The target is a putative acyl-homoserine-lactone synthase from Magnetospira sp.

Target sequence: MDVYEWDLEHSAHSEHDAFDTLYTIYCALFDGDEIVGTFRANRTDRPYLSAWAFPQLAGERPYPRRADIWEISRFGVLSKGRSERLAFLNYALMFHFAAKLGVTSLVATAEPSYERFLSQIGIETLRYGPPLIIGHTTSGKPIESLAGEIPISSQSGVRFERIMRSLHNVEISDASNVFGPARISA

Starting binder sequence: GKLRGFMTARNVDGEEDVQPSYRIESDDDDDDEVTVIVVVRYRDKNGEERQKKFTFKLKVDDDVDEADIDAIVRVLVDYAVEQVRKLIR

Folding the sequences together gives this model.
């Protein structure tokens, strides 16, 4: 998957992985007949990529295991030259669907630049540990990553509502059939 | 074009009146662009057999992974099926 420089040069995880399950949610942003943004979501009360592949990134806070907290992975914008606007819209779409699913927080591993971007647009995040080098790009550059979460339910202020309003010209539809036969709690 | 956001889960088989198929076209002369063609066969409101063709484009880098394309295709197929279901609802 071509994810522009801020995503897919994290060659530290397999694109053909065990976390594409029957319970996985997939989201896409289309511009006409072109798919221009994507992300994948998994509930954290099931096995998920960040906790399995990058346990070292949760140095002080454990990765969560709750049905109302979901991991985001494979977040990316697939169209060059429009990446900043499309990235903002892809985040807005992510928050929209998270709210629709009753998600209280989103978990991800990401480069620190993603954390800075979210801060700049007014979205509070929490780290699970310090950034660490987790690998290198194909060109040999170190890949620095951190694990953290975006609280969703507590972000109800003017900044979050502005992000949600950015979708006013986006036609949104949902064909998910989310059910978990493993809703059995301990 | 028109901006659309779409959410789906893994394709859940069992719908007998809507039948998708797909193919992938790439051109080594073209830059990093792949075309996915999805054809959805269905019965319309009058019971007539019809099909609708969807053509999708995506940009991929030289480091193309078969698993990446497979995941994208699943989303595209689900999108196409949902558009057809709206037509016959």
């Amino acid at each position: 998957m071509d994810v522009y420089e801020w995503d897919l040069e994290h060659s530290a995880h397999s694109e053909h992985d065990a976390f594409d399950t029957l319970y996985t949610i997939y989201c896409a942003l289309f511009d006409g007949d072109e798919i221009v943004g994507t992300f994948r979501a998994n509930r954290t009360d099931r096995p998920y990529l960040s906790a399995w592949a990058f346990p070292q990134l949760a140095g002080e806070r454990p990765y969560p295991r709750r049905a109302d907290i979901w991991e985001i992975s494979r977040f990316g914008v697939l169209s060059k030259g429009r990446s900043e606007r499309l990235a903002f819209l892809n985040y807005a779409l992510m928050f929209h669907f998270a709210a629709k699913l009753g998600v209280t927080s989103l978990v991800a591993t990401a480069e620190p630049s993603y954390e800075r971007f979210l801060s700049q647009i007014g979205i509070e995040t929490l780290r699970y540990g310090p950034p660490l080098i987790i690998g290198h790009t194909t060109s040999g550059k170190p890949i620095e990553s951190l694990a953290g979460e975006i609280p969703i339910s507590s972000q109800s202020g003017v900044r979050f509502e502005r992000i949600m309003r950015s979708l006013h010209n986006v036609e949104i539809s949902d064909a998910s059939n989310v059910f978990g036969p493993a809703r059995i709690s301990a | 074009g028109k901006l659309r956001g779409f959410m789906t889960a893994r394709n859940v088989d069992g719908e007998e009146d809507v039948q998708p198929s797909y193919r992938i076209e790439s051109d080594d002369d073209d830059d990093d662009e792949v075309t996915v063609i999805v054809v959805v066969r269905y019965r319309d409101k009058n019971g007539e057999e019809r099909q609708k063709k969807f053509t999708f484009k995506l940009k991929v880098d030289d480091d193309v992974d078969e698993a990446d394309i497979d995941a994208i295709v699943r989303v595209l197929v689900d999108y196409a099926v949902e558009q057809v279901r709206k037509l016959i609802r």

All structures and binding effects here are computed predictions, presumably reasonable guesses, and none has been measured.

## Round 1: position 57

Q: Weaker or stronger: the binder with p.Lys57Pro, in its fourth strand?

A: Neither, by prediction. Binder Lys57 makes backbone hydrogen bonds with target Asp33 and Ile35. Proline, which has no backbone NH, gives these up and rests against Asp33. Binder Arg4 gains a hydrogen bond to the backbone of target Gly32, which may offset the loss. The starting design remains the incumbent, the one to beat.

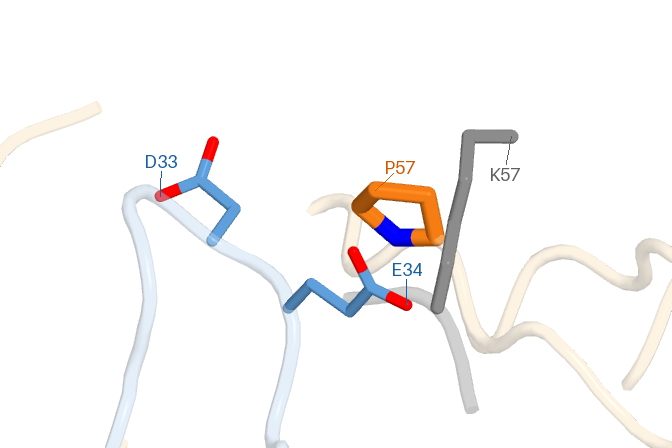
The p.Lys57Pro swap, with the old side chain in gray, the new one in orange, and target Asp33 and Glu34 in blue. Only one of the repeated predictions is pictured each time, with dashes for its possible hydrogen bonds; a bond that most other predictions lack is treated as absent in the text.

## Round 2: position 71

Q: Is binding better after p.Ala71Trp, in the binder's first helix, or not?

A: Better, yes, by a large predicted margin. Alanine only grazes target Arg74, whereas tryptophan lies against target Tyr26, Thr38 and Arg74. Its broad ring probably covers a surface that a methyl group cannot reach. Binder Lys57 also gains contact with target Glu34. This design becomes the incumbent.

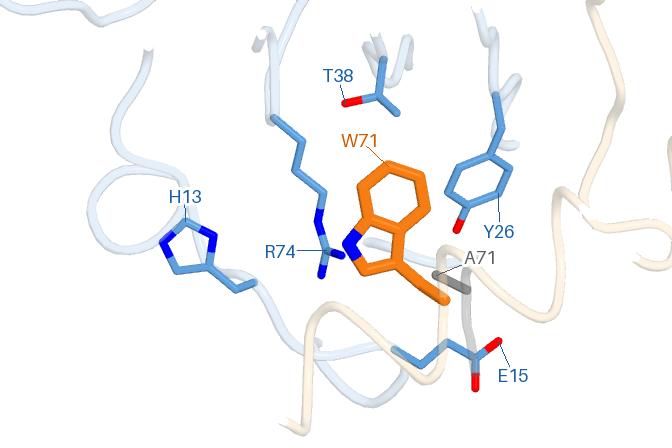
The p.Ala71Trp swap with target His13, Glu15, Tyr26, Thr38 and Arg74.

## Round 3: positions 4 and 56

Q: Briefly: what do p.Arg4Val and p.Phe56Trp, in the binder's first and fourth strands, together do to binding?

A: They are predicted to impair it. Valine keeps the backbone pairing with target Phe30 and touches Phe30 and Glu171, but loses arginine's salt bridge to that glutamate. Tryptophan keeps phenylalanine's contact with target Phe30 and adds Asp33. Binder Phe6 also reaches target Phe30, while binder Lys57 leaves target Glu34. The missing charge or the bulkier ring could be responsible, and neither swap is kept.

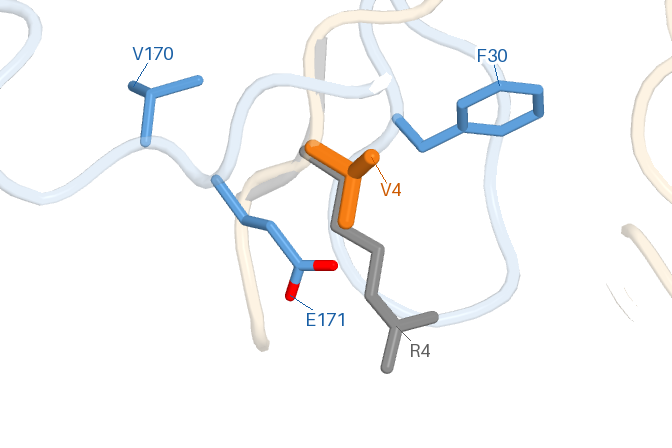
The p.Arg4Val swap with target Phe30, Val170 and Glu171.

## Round 4: position 62

Q: Is the interaction with the target likely to be reinforced by p.Asp62Glu, in a binder loop?

A: No, it is predicted to stay about as it is. Neither residue makes lasting contact with the target, and the swap only lengthens the side chain while preserving its negative charge. The incumbent stays.

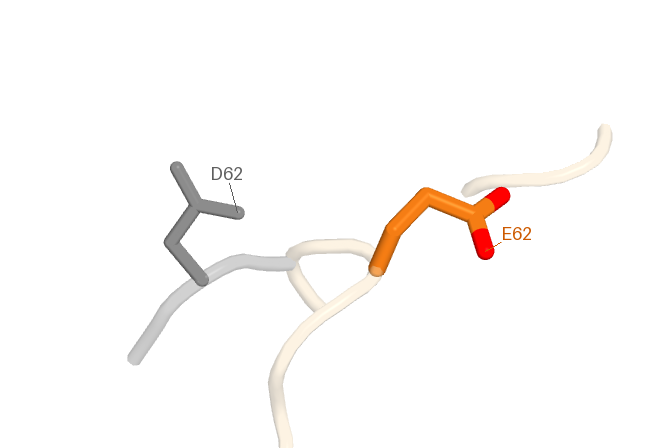
The p.Asp62Glu swap, with the old binder laid onto the new pose and no target residue near enough to draw.

## Round 5: position 12

Q: Would p.Val12Ile, in the loop after the binder's first strand, likely compromise its hold on the target?

A: Unlikely; the modelled hold stays about the same. Valine and isoleucine, both branched and hydrophobic, each lean on target Leu22. The extra carbon finds no new partner, and the incumbent keeps valine.

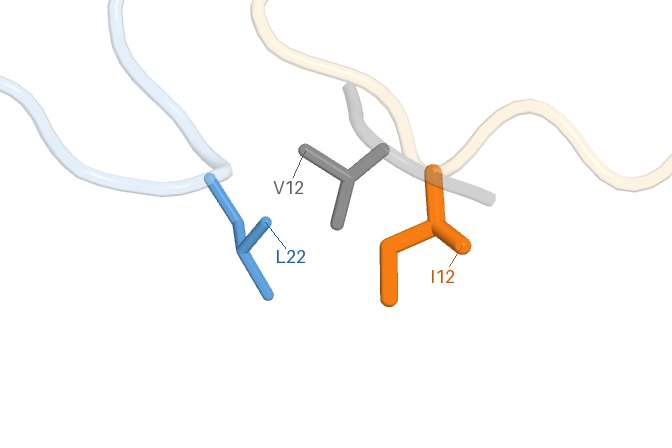
The p.Val12Ile swap beside target Leu22.

## Round 6: position 68

Q: If p.Asp68Ser, in the binder's first helix, were the only difference from the incumbent, would binding remain the same?

A: Yes, roughly, according to the prediction. Aspartate touches target His13 and hydrogen bonds to it, while serine merely brushes target Arg74. The His13 contact therefore seems to add little, perhaps because water can satisfy the same polar groups. The swap is not kept.

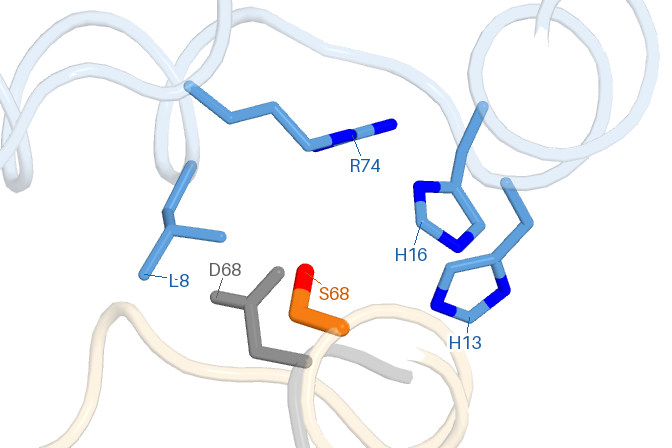
The p.Asp68Ser swap with target Leu8, His13, His16 and Arg74.

## Round 7: positions 62 and 63

Q: Weaker or stronger: the binder with both loop swaps p.Asp62Pro and p.Asp63Gly?

A: Stronger, by prediction. Binder Asp63 sits near the like charge of target Asp7, and glycine removes that pairing. Neither new residue settles against the target, but binder Lys59 now meets target Leu78. Less repulsion may help, as may a reshaped loop, since proline and glycine often suit turns. The credit cannot be divided, and both swaps enter the incumbent.

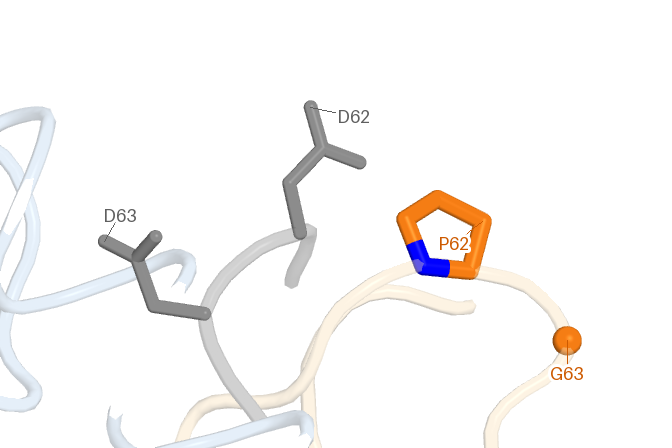
The p.Asp62Pro and p.Asp63Gly swaps, with the old binder laid onto the new pose and no target residue near enough to draw.

## Round 8: position 6

Q: Is binding better after p.Phe6Gly, in the binder's first strand, or not?

A: Not. It is predicted to be far worse. Binder Phe6 pairs its backbone with target Ala28 and rests against target Ala175. With glycine, the binder cannot be placed reliably, so its new contacts are unknown. Losing the ring and loosening the backbone may both unsettle this strand. Phenylalanine stays.

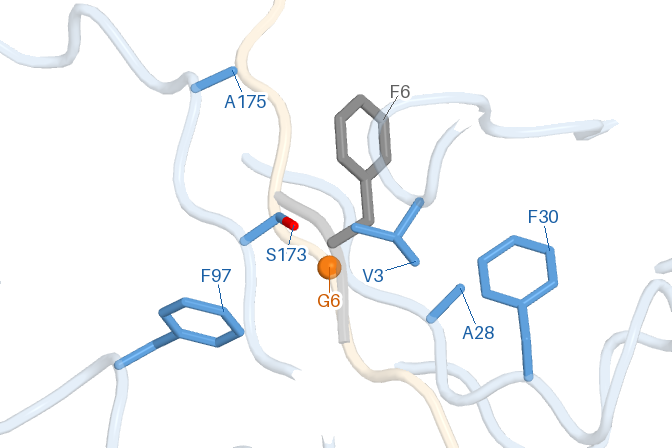
The p.Phe6Gly swap with target residues including Ala28, Phe30, Ser173 and Ala175.

## Round 9: position 7

Q: Briefly: p.Met7Val, in the binder's first strand, and binding?

A: Little or no predicted effect. Methionine touches target Ile25, Cys27, Phe97, Asp174 and Ser176. Of these, valine retains only Cys27 and Asp174, but the backbone bonds to target Ser173 and Ala175 persist, and binder Phe6 gains contact with target Phe30. Valine is hydrophobic and well suited to strands, which may make up for its shorter reach. The incumbent keeps methionine.

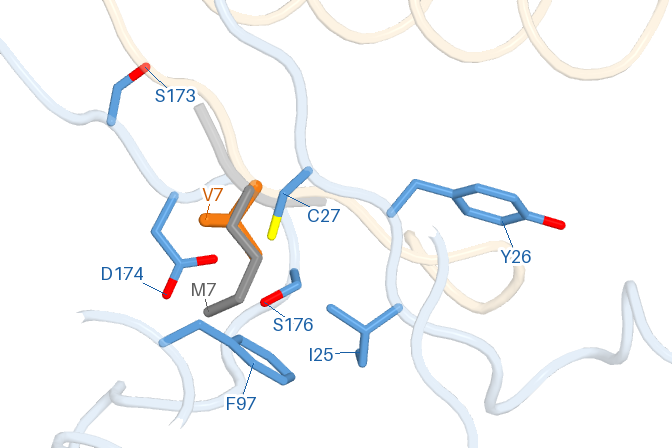
The p.Met7Val swap with target residues including Ile25, Cys27, Phe97 and Asp174.

## Round 10: position 58

Q: Is the interaction likely to be reinforced by p.Leu58Glu, in the binder's fourth strand?

A: No, it is predicted to be severely undermined. Leucine nestles against target Ile35 and Leu78. Glutamate touches target Glu34 and Ile35 and hydrogen bonds to the Ile35 backbone, but binder Lys57 loses its backbone pairing with target Asp33 and Ile35. Binder Phe56 also shifts from target Phe30 to Asp33.

A negative charge on a hydrophobic patch, beside acidic residues, probably disrupts the strand pairing. A new salt bridge from binder Asp68 to target Arg74 does not rescue the design, and leucine stays.

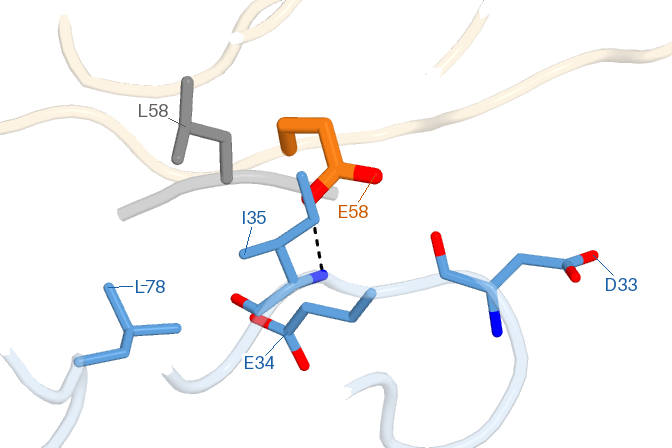
The p.Leu58Glu swap with target Asp33, Glu34, Ile35 and Leu78.

## Round 11: position 57

Q: Would p.Lys57Met, in the fourth strand, likely compromise the binder's hold?

A: Yes, the predicted hold is far weaker. The backbone bonds to target Asp33 and Ile35 survive. Binder Lys59 loses target Leu78, while binder Arg10 gains a backbone bond with target Thr24. It is tempting to blame the loss of positive charge near an acidic stretch of the target, but proline removes that charge in round 1 without a penalty. The contacts do not explain a drop this large. Lysine stays.

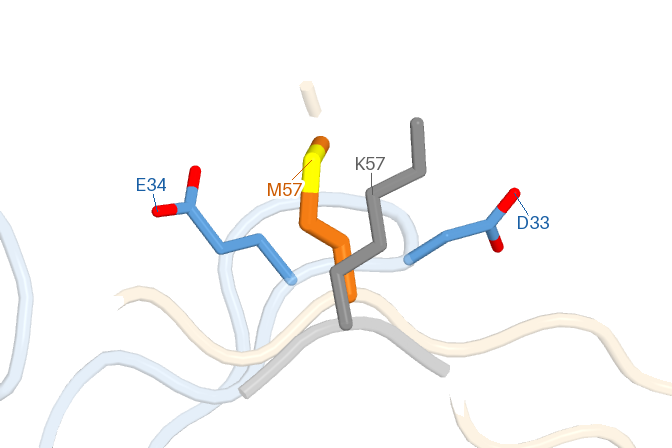
The p.Lys57Met swap beside target Asp33 and Glu34.

## Round 12: position 9

Q: If p.Ala9Gly, at the end of the binder's first strand, were the only difference from the incumbent, would binding remain the same?

A: No, it is predicted to increase. Alanine sits against target Ser176, whereas glycine only skims target Thr24, Ile25, Ala175 and Ser176. These faint contacts offer no clear explanation, though a smaller, more flexible residue might let the strand end settle more comfortably. The swap joins the incumbent.

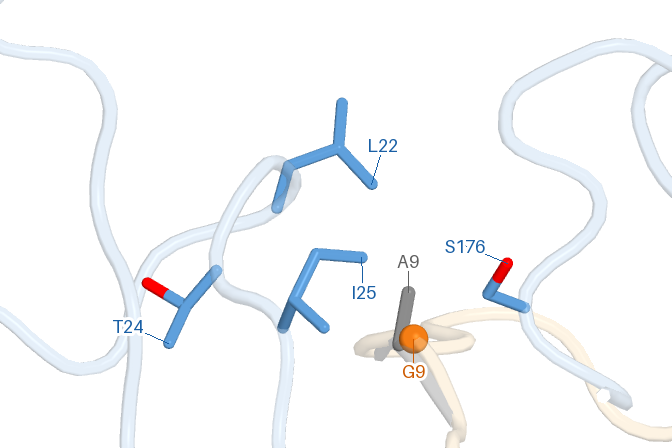
The p.Ala9Gly swap with target Leu22, Thr24, Ile25 and Ser176.

## Round 13: position 65

Q: Weaker or stronger: the binder with the loop swap p.Asp65Thr?

A: Much weaker, by prediction. Neither residue touches the target consistently, and the salt bridge gained between binder Asp68 and target Arg74 does not explain a loss. Aspartate may help shape the loop leading into the binder's helix, but that is conjecture. The incumbent stands.

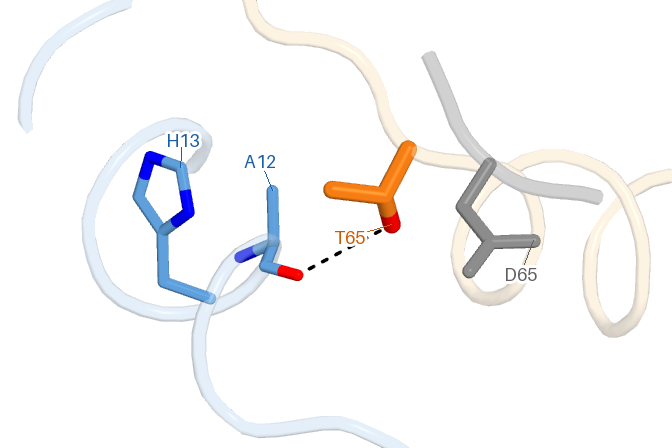
The p.Asp65Thr swap with target Ala12 and His13.

## Round 14: position 8

Q: Is binding better after p.Thr8Ser, in the binder's first strand, or not?

A: Not. The computed binding is worse. Serine keeps threonine's backbone pairing with target Tyr26 and adds a side-chain hydrogen bond to that residue's backbone, but binder Arg10 loses contact with target Leu22. Threonine's branched side chain favors a strand shape, which may matter more than the added bond. Threonine stays.

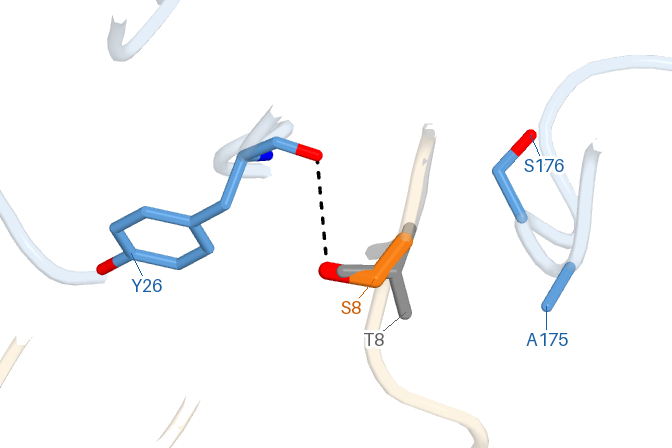
The p.Thr8Ser swap with target Tyr26, Ala175 and Ser176.

## Round 15: position 82

Q: Briefly: p.Glu82Lys, in the binder's first helix, and binding?

A: It sharply impairs predicted binding. Glutamate lies against target Ala175, while the lysine design yields no trustworthy arrangement of the complex. Reversing the charge might bring repulsion from nearby target Arg183, though no salt bridge to it is seen beforehand. Glutamate stays.

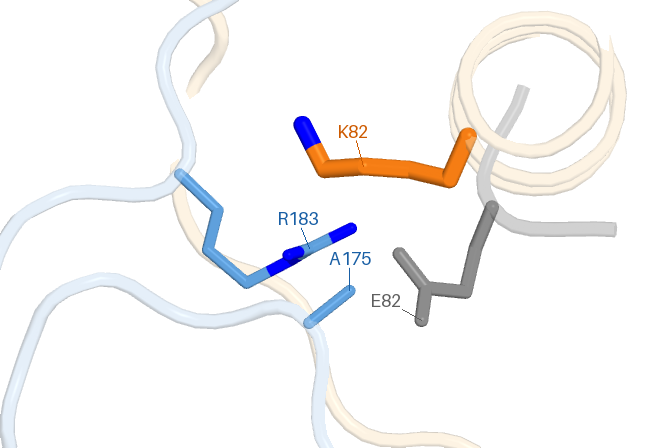
The p.Glu82Lys swap with target Ala175 and Arg183.

## Round 16: position 7

Q: Is the interaction likely to be reinforced by p.Met7Gln, in the binder's first strand?

A: No, it is expected to be greatly undermined. Glutamine keeps the backbone pairing and methionine's contacts with target Ile25, Cys27, Phe97 and Asp174, but no longer reaches Leu101. It adds hydrogen bonds to target Asp174 and Ser176, and binder Asp32 gains a salt bridge to target Lys80.

Since the shorter valine is tolerated in round 9, polarity is a likelier cause than reach: the new bonds may not repay the cost of burying an amide among hydrophobic residues. Methionine stays.

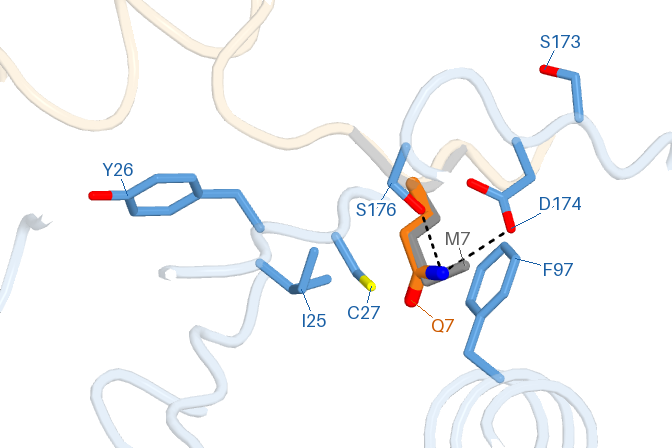
The p.Met7Gln swap with target residues including Ile25, Cys27, Phe97, Asp174 and Ser176.

## What the predictions favor

The best design overall is the incumbent from round 12, carrying p.Ala9Gly, p.Asp62Pro, p.Asp63Gly and p.Ala71Trp. It is predicted to bind far better than the start, with a confidently modelled interface.

Final binder sequence: GKLRGFMTGRNVDGEEDVQPSYRIESDDDDDDEVTVIVVVRYRDKNGEERQKKFTFKLKVDPGVDEADIDWIVRVLVDYAVEQVRKLIR

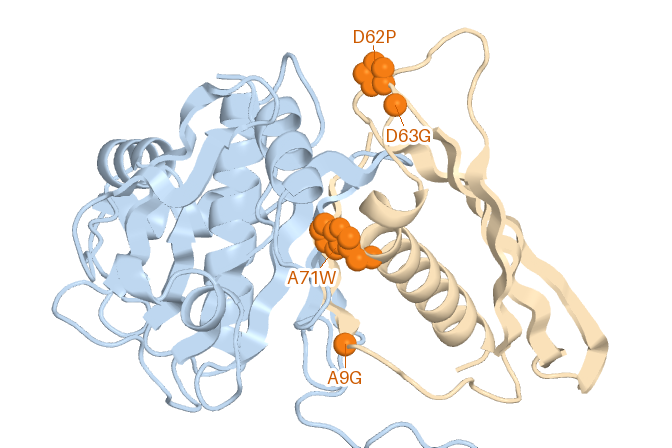
The final complex, with the target in pale blue, the binder in pale orange, and the side chains that differ from the start as orange spheres.

The predictions favor a binder anchored by backbone pairing. Its first strand runs between target Tyr26 to Phe30 on one side and Glu171 to Ala175 on the other, while its fourth strand pairs with target Asp33 and Ile35.

On that frame, they favor a large aromatic at binder position 71, where tryptophan covers target Tyr26, Thr38 and Arg74. Hydrophobic side chains suit binder position 7, facing target Cys27, and position 58, facing target Ile35. Binder Phe56, Ile72, Val75, Leu76 and Tyr79 add nonpolar cover over target Tyr26, Phe30 and Ile35, although none is tested alone. The binder's first strand does better with phenylalanine at 6, threonine at 8 and glycine at 9, and its loop does better with Pro62 and Gly63 together than with aspartates.

The predictions argue against polar replacements at binder positions 7 and 58, glycine at 6, charge reversal at 82, and the combination of Val4 and Trp56. They also disfavor methionine at 57 and threonine at 65, for unclear reasons. On this target, they favor preserving strand shape and hydrophobic fit over trading either for an extra side-chain hydrogen bond.